Substitutions in a nanobody against an alphaproteobacterial metal-binding protein

The target is a metal-binding protein from Alphaproteobacteria.

Target sequence: MTTKPRLNICTTCTASNADAPSNPRHGQTLFDRMQELCATRDLPFDLKPVECLTNCKSGCSVALNGSGKWGYVYGNVDPESMIDDLCELASKYAESEKGIVAWRERPDALRRNVIARIPPLD

Starting nanobody, numbered sequentially along the chain: QVQLQESGGGLVQPGGSLRLSCAASGRNFRYATMSWFRQAPGKEREFVATAGPFKDKTFYADSVQGRFTVSRDNAKNTVYLQMNSLKPEDTAVYYCAINTSFTDPNRYDYWGQGTQVTVSS

This is the structural model for those sequences.
Amino acid sequence: MTTKPRLNICTTCTASNADAPSNPRHGQTLFDRMQELCATRDLPFDLKPVECLTNCKSGCSVALNGSGKWGYVYGNVDPESMIDDLCELASKYAESEKGIVAWRERPDALRRNVIARIPPLD
Amino acid sequence: QVQLQESGGGLVQPGGSLRLSCAASGRNFRYATMSWFRQAPGKEREFVATAGPFKDKTFYADSVQGRFTVSRDNAKNTVYLQMNSLKPEDTAVYYCAINTSFTDPNRYDYWGQGTQVTVSS
């Protein structure tokens, strides 16, 4: 039985395209909107809220990880315009055995938003 | 360029069966919702059935529940509608439609040209 991969969402980030911080933070808004989708849609990934202290200038930040898969950190995610793209990306990630989503297969809005990748454990 | 092509319509007697197909090209719709709508003469277009992208999620209008079965073949980028126990009130032009949005359940940006289904004795 394969555990679903996780989409980790930084709840304390400010969106990089925002003129000012918001209350709630842009990252919390992103998480809340994704959580609502996961509650009403049968999506192939889980959500986890995280506090991200290292990528504040490239917010909002998210990270994909899963057993046996490469990990990916994405930045500059806009909670108002990129939710559909993020859902598609996370779904492609979930169906990729090694977690690799080729550059040309990434949604256009997120194609160039990879900040880092992390090799799988072991 | 995206194109949706319906096929399988025709004339059938009441109680008969038809199987509609809609093949999509120009884009892979693996993660999209694929749906069937129909429009009878003088009526507004109405929802018939939906095939969601995950875990065989399907949903049907009350008027067809139990008689129609929607399915999809992701490798062929194709959605099907098996119509059994057809009634004269099922007479309509049937359209396939595709919604690529996760957030807007009514955003059907891609439509086929339609295929005529006529149920008459």

All structures and outcomes here are computed predictions, untested by experiment.

What happens when the nanobody takes R to G at position 30, Y to Q at 31, S to R at 101 and F to I at 102?

Prediction: The mutant falls far behind in silico, so the starting design remains the parent sequence. In that design, binder R30 in CDR1 forms a salt bridge with target E95, and Y31 rests against the same helix. In CDR3, S101 hydrogen-bonds to target D84, while F102 nestles among target L43, D84, C87 and E88. The mutant has no reliable modelled placement, and no one substitution can be blamed.

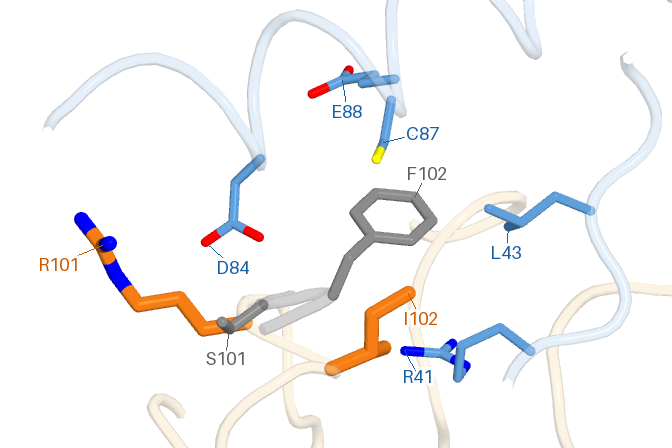
F to I at 102 and S to R at 101, overlaid on the parent's pose, with old side chains gray, new ones orange and target residues, including L43, D84 and E88, blue. Each close-up shows one of several predicted models, with close polar atoms joined by dashes; the description keeps to bonds found in a majority of the models.

What about R to Y at position 30, T to D at 33 and P to R at 105?

Prediction: This mutant comes out ahead and becomes the parent sequence. Binder Y30 trades a salt bridge for packing against target K92 and E95. Where T33 only grazed target R41, D33 pairs with its charge, and binder R105 also leans on R41 despite being positive itself. Binder Y31 shifts from target S91 and E95 toward E88, which gains a salt bridge from binder R27. Any of these changes may contribute.

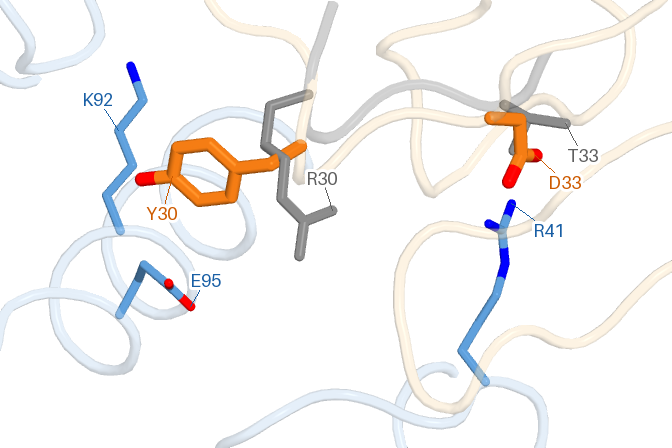
R to Y at 30 and T to D at 33, beside target R41, K92 and E95.

How does the design respond to N to S at position 28 and R to K at 107?

Prediction: The calculation favors the pair, and both are carried forward. Neither residue at 28 holds a lasting contact here, and K107 gives up the salt bridge that R107 made with target D84. The contacts do not explain the gain.

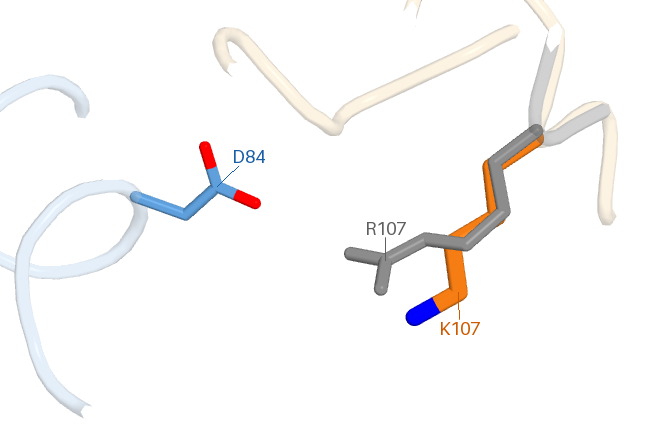
R to K at 107, shown with target D84.

What follows from Y to R at position 30 and D to T at 33?

Prediction: By the model, this mutant is much less likely to bind. It loses the ring against target K92 and E95 and the acid facing target R41, and its docking becomes uncertain. The starting design does dock with R30 and T33, but it has proline at 105, so perhaps binder R105 needs D33 to offset its charge near R41.

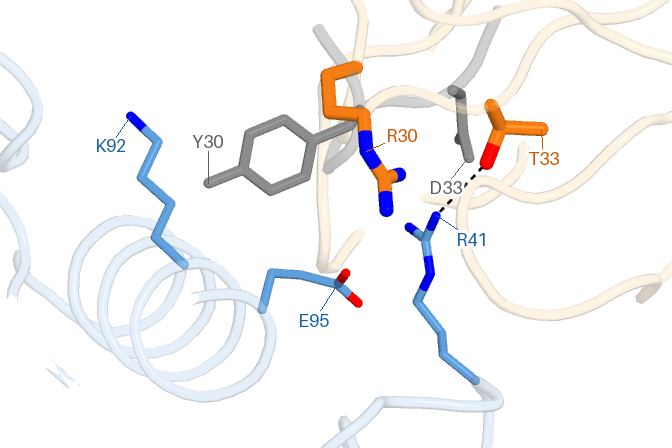
Y to R at 30 and D to T at 33, with target R41, K92 and E95.

Where do Y to R at position 30, D to G at 56, R to P at 105 and K to R at 107 leave the design?

Prediction: They put it behind the parent sequence. Binder R30 regains its salt bridge to target E95, and Y31 returns to its original partners, but R27 and Y31 both let go of target E88. Target R41 also loses a salt bridge from binder D56 and packing from R105. The restored contacts apparently do not cover the losses.

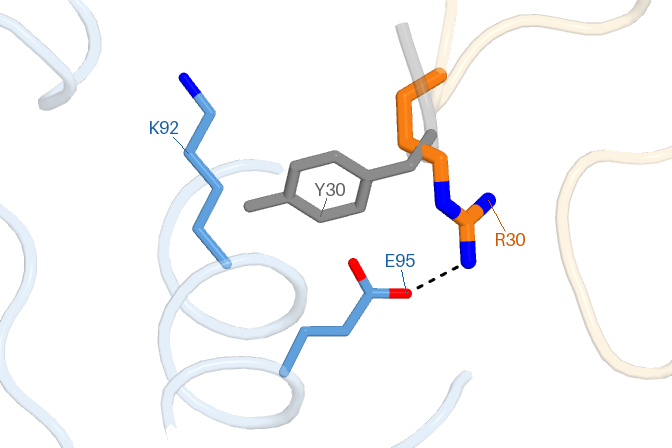
Y to R at 30, next to target K92 and E95.

How does a mutant with Y to Q at position 30, D to Q at 33 and R to G at 105 fare?

Prediction: It is strongly disfavored by the calculation, which cannot place it with confidence. Glutamine offers neither a flat ring for target K92 and E95 nor a negative charge for target R41, and glycine has no side chain to lay against R41.

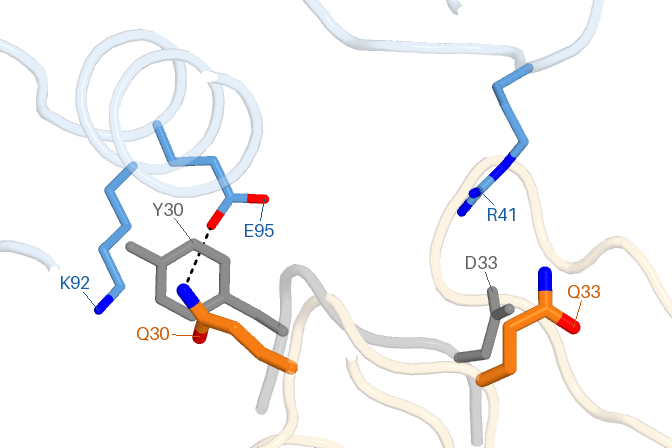
Y to Q at 30 and D to Q at 33, near target R41, K92 and E95.

What is the effect of Y to V at position 31, G to Y at 52, K to G at 55 and D to G at 56?

Prediction: The mutant outperforms the parent sequence in silico and replaces it. The smaller V31 sits against target S91 and K92, giving up tyrosine's hydrogen bond to E88. In CDR2, the glycines shed contacts with target R41 and D42, and Y52 finds no consistent partner. Meanwhile, binder S28 gains a hydrogen bond to target E105, F54 reaches target L43, and K57 meets target D42. Trimming side chains may let neighboring residues settle closer.

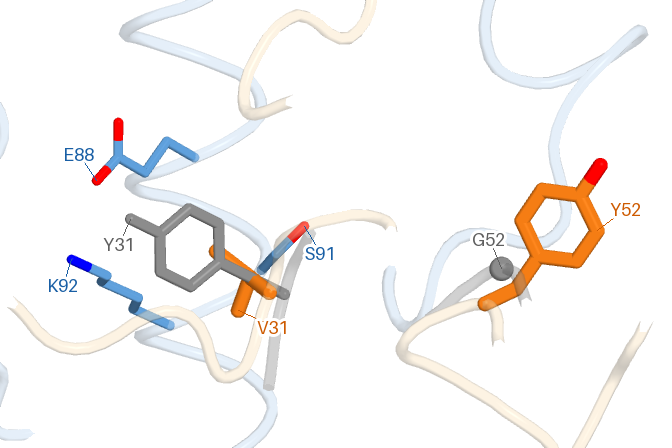
Y to V at 31 and G to Y at 52, with target E88, S91 and K92.

What comes of Y to R at position 30, V to Y at 31 and R to P at 105?

Prediction: This combination underperforms in silico. Binder R30 and Y31 both make polar contacts with target E95, but binder R27, S28 and F54 lose their holds on target E88, E105 and E95, respectively. Proline also forfeits arginine's packing against target R41 and its hydrogen bond to the backbone of target T40. Local gains seem to cost contacts elsewhere.

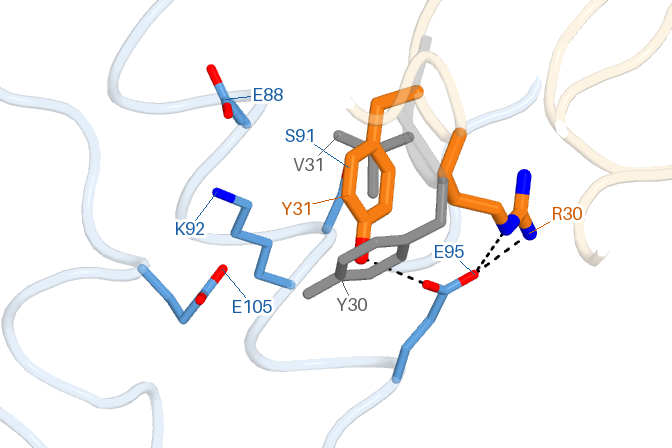
V to Y at 31 and Y to R at 30, facing target S91, K92 and E95.

And S to R at position 28 with Y to R at 30?

Prediction: The model rates this mutant less likely to bind. Binder R28 drops serine's hydrogen bond to target E105, while R30 leaves target K92 and E95 to pair with E105 instead. The new salt bridge appears a poor exchange for those two interactions.

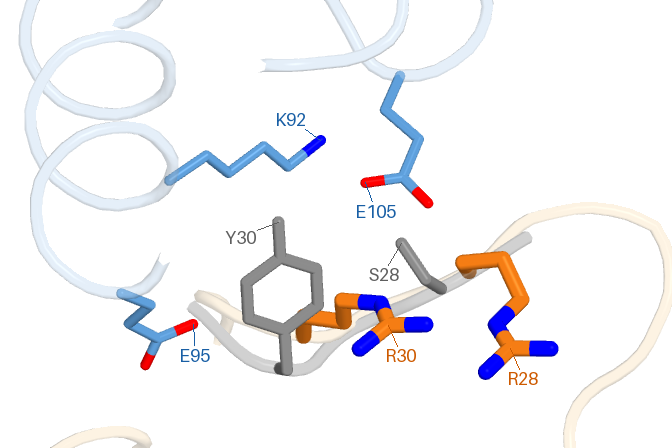
Y to R at 30 and S to R at 28, beside target K92, E95 and E105.

What do Y to R at position 30, D to T at 33, Y to K at 52 and R to E at 105 do together?

Prediction: The mutant comes out far behind. Binder R30 forms salt bridges with target E95 and E105, and the new glutamate pairs with target R41. However, R41 loses binder D33 and now has the positive K52 nearby. Binder S28 also releases target E105, and K57 releases target D42. Adding charge pairs is evidently not enough when existing ones break.

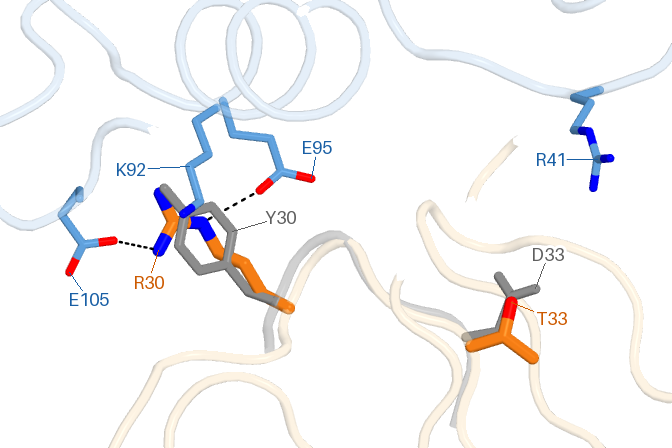
Y to R at 30 and D to T at 33, with target R41, K92, E95 and E105.

How do S to I at position 28, F to Y at 54 and F to M at 102 compare with the parent sequence?

Prediction: They underperform by a wide margin, leaving no dependable pose. Isoleucine lacks serine's hydroxyl for bonding to target E105. Binder F54 lies against target L43, P44, S91 and E95, where an added hydroxyl may not fit, and flexible methionine may fill the space beside target L43, C87 and E88 less well than a ring.

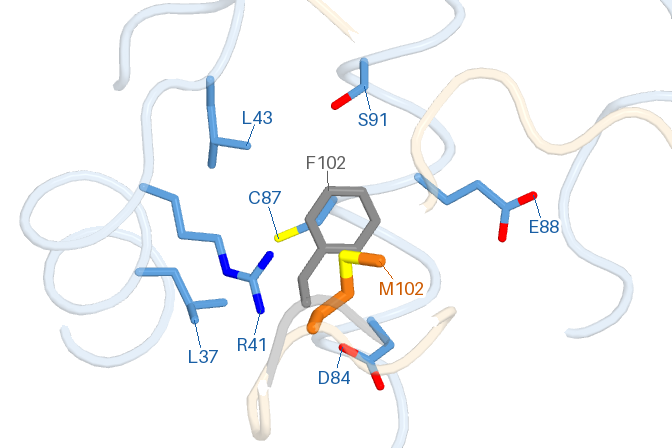
F to M at 102, overlaid on the parent's pose among target L43, D84, C87 and E88.

What results from D to N at position 33 and T to S at 103?

Prediction: The calculation heavily disfavors the pair and finds no clear docking. Asparagine keeps aspartate's shape but loses the charge that pairs with target R41. Binder T103 hydrogen-bonds to target D84 and presses against L37 and I83; serine retains the hydroxyl but lacks the methyl that probably suits those hydrophobic residues. Either small change could be responsible.

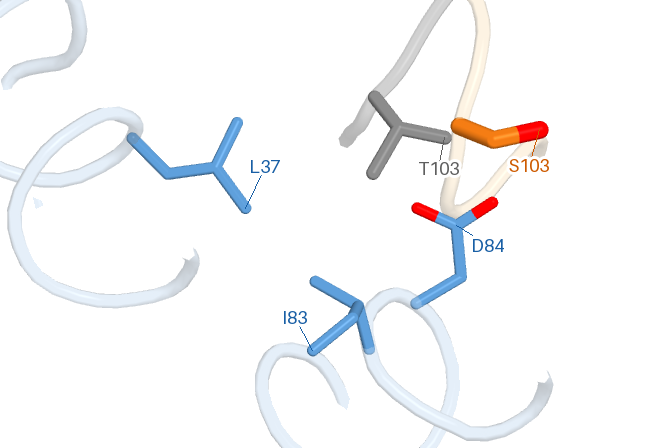
T to S at 103, overlaid on the parent's pose beside target L37, I83 and D84.

What happens with S to N at position 28, Y to R at 30, V to Y at 31 and G to K at 55?

Prediction: Restoring these starting residues puts the mutant far behind. Binder R30 and Y31 engage target E95, and K55 pairs with target D42, though close to the positive target K4. Against that, the links from binder R27 to target E88 and S28 to target E105 vanish, and binder F54 and T103 each lose some packing. These scattered losses probably outweigh the gains.

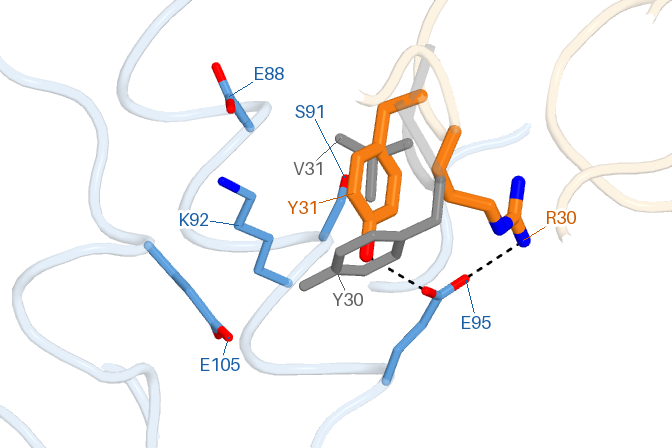
V to Y at 31 and Y to R at 30, near target E88, K92, E95 and E105.

How about S to E at position 28, Y to L at 30, F to L at 54 and F to R at 102?

Prediction: Binding becomes much less likely, by the model, and the orientation is unresolved. Three aromatic rings leave the interface at once. Binder E28 could also repel target E105, and R102 would bring a charge into the partly hydrophobic site around target L43 and C87.

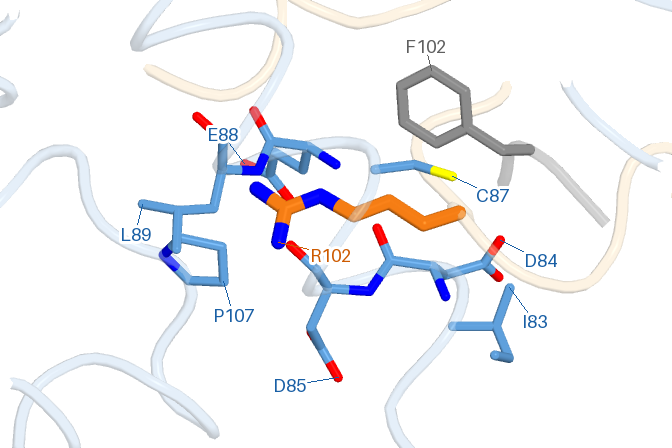
F to R at 102, overlaid on the parent's pose with target I83, D84, C87 and E88.

Where does a mutant with D to Q at position 33, F to V at 102 and T to K at 103 land?

Prediction: It greatly underperforms in silico, without a trustworthy placement. Glutamine cannot form the salt bridge to target R41, valine offers less surface than phenylalanine, and lysine is probably too long and charged for threonine's place beside target L37 and I83. Their separate effects are unknown.

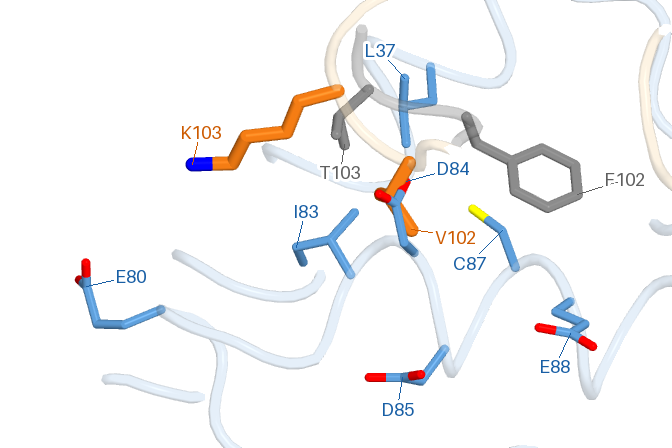
F to V at 102 and T to K at 103, overlaid on the parent's pose near target L37, I83, D84 and C87.

The best design, far ahead of the start in the prediction, carries the new residues S28, Y30, V31, D33, Y52, G55, G56, R105 and K107, and its modelled interface is confident.

Final sequence: QVQLQESGGGLVQPGGSLRLSCAASGRSFYVADMSWFRQAPGKEREFVATAYPFGGKTFYADSVQGRFTVSRDNAKNTVYLQMNSLKPEDTAVYYCAINTSFTDRNKYDYWGQGTQVTVSS

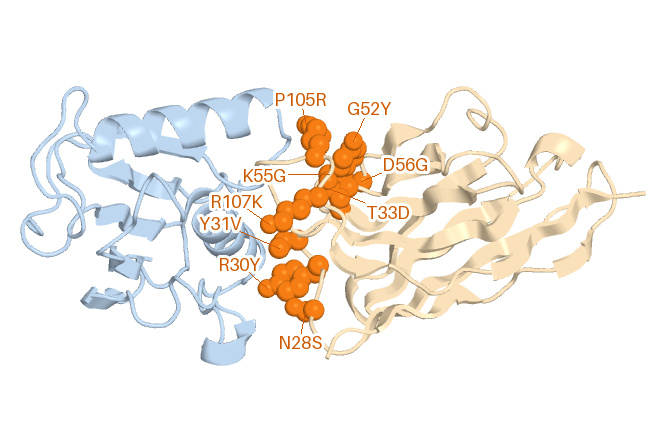
The final complex, with the target pale blue, the binder pale orange and side chains that differ from the start as orange spheres.

The predictions favor a binder that grips both the target's helical face and the loop around target R41. On the binder, that means an aromatic Y30 and compact V31 against target K92, phenylalanines at 54 and 102 against target L43, and T103 beside target L37 and I83. Polar partners complete the fit: an acid at 33 for target R41, bases at 27 and 57 for target E88 and D42, and small hydroxyl side chains at 28 for target E105 and at 101 and 103 for target D84. Binder R105 appears acceptable beside R41 when D33 is present.

The calculations disfavor mutants that neutralize position 33, return arginine to 30, or replace F54, F102 or T103, even conservatively. Since every mutant combines substitutions, these preferences are inferences, and a new salt bridge is best judged alongside the contacts that disappear with it.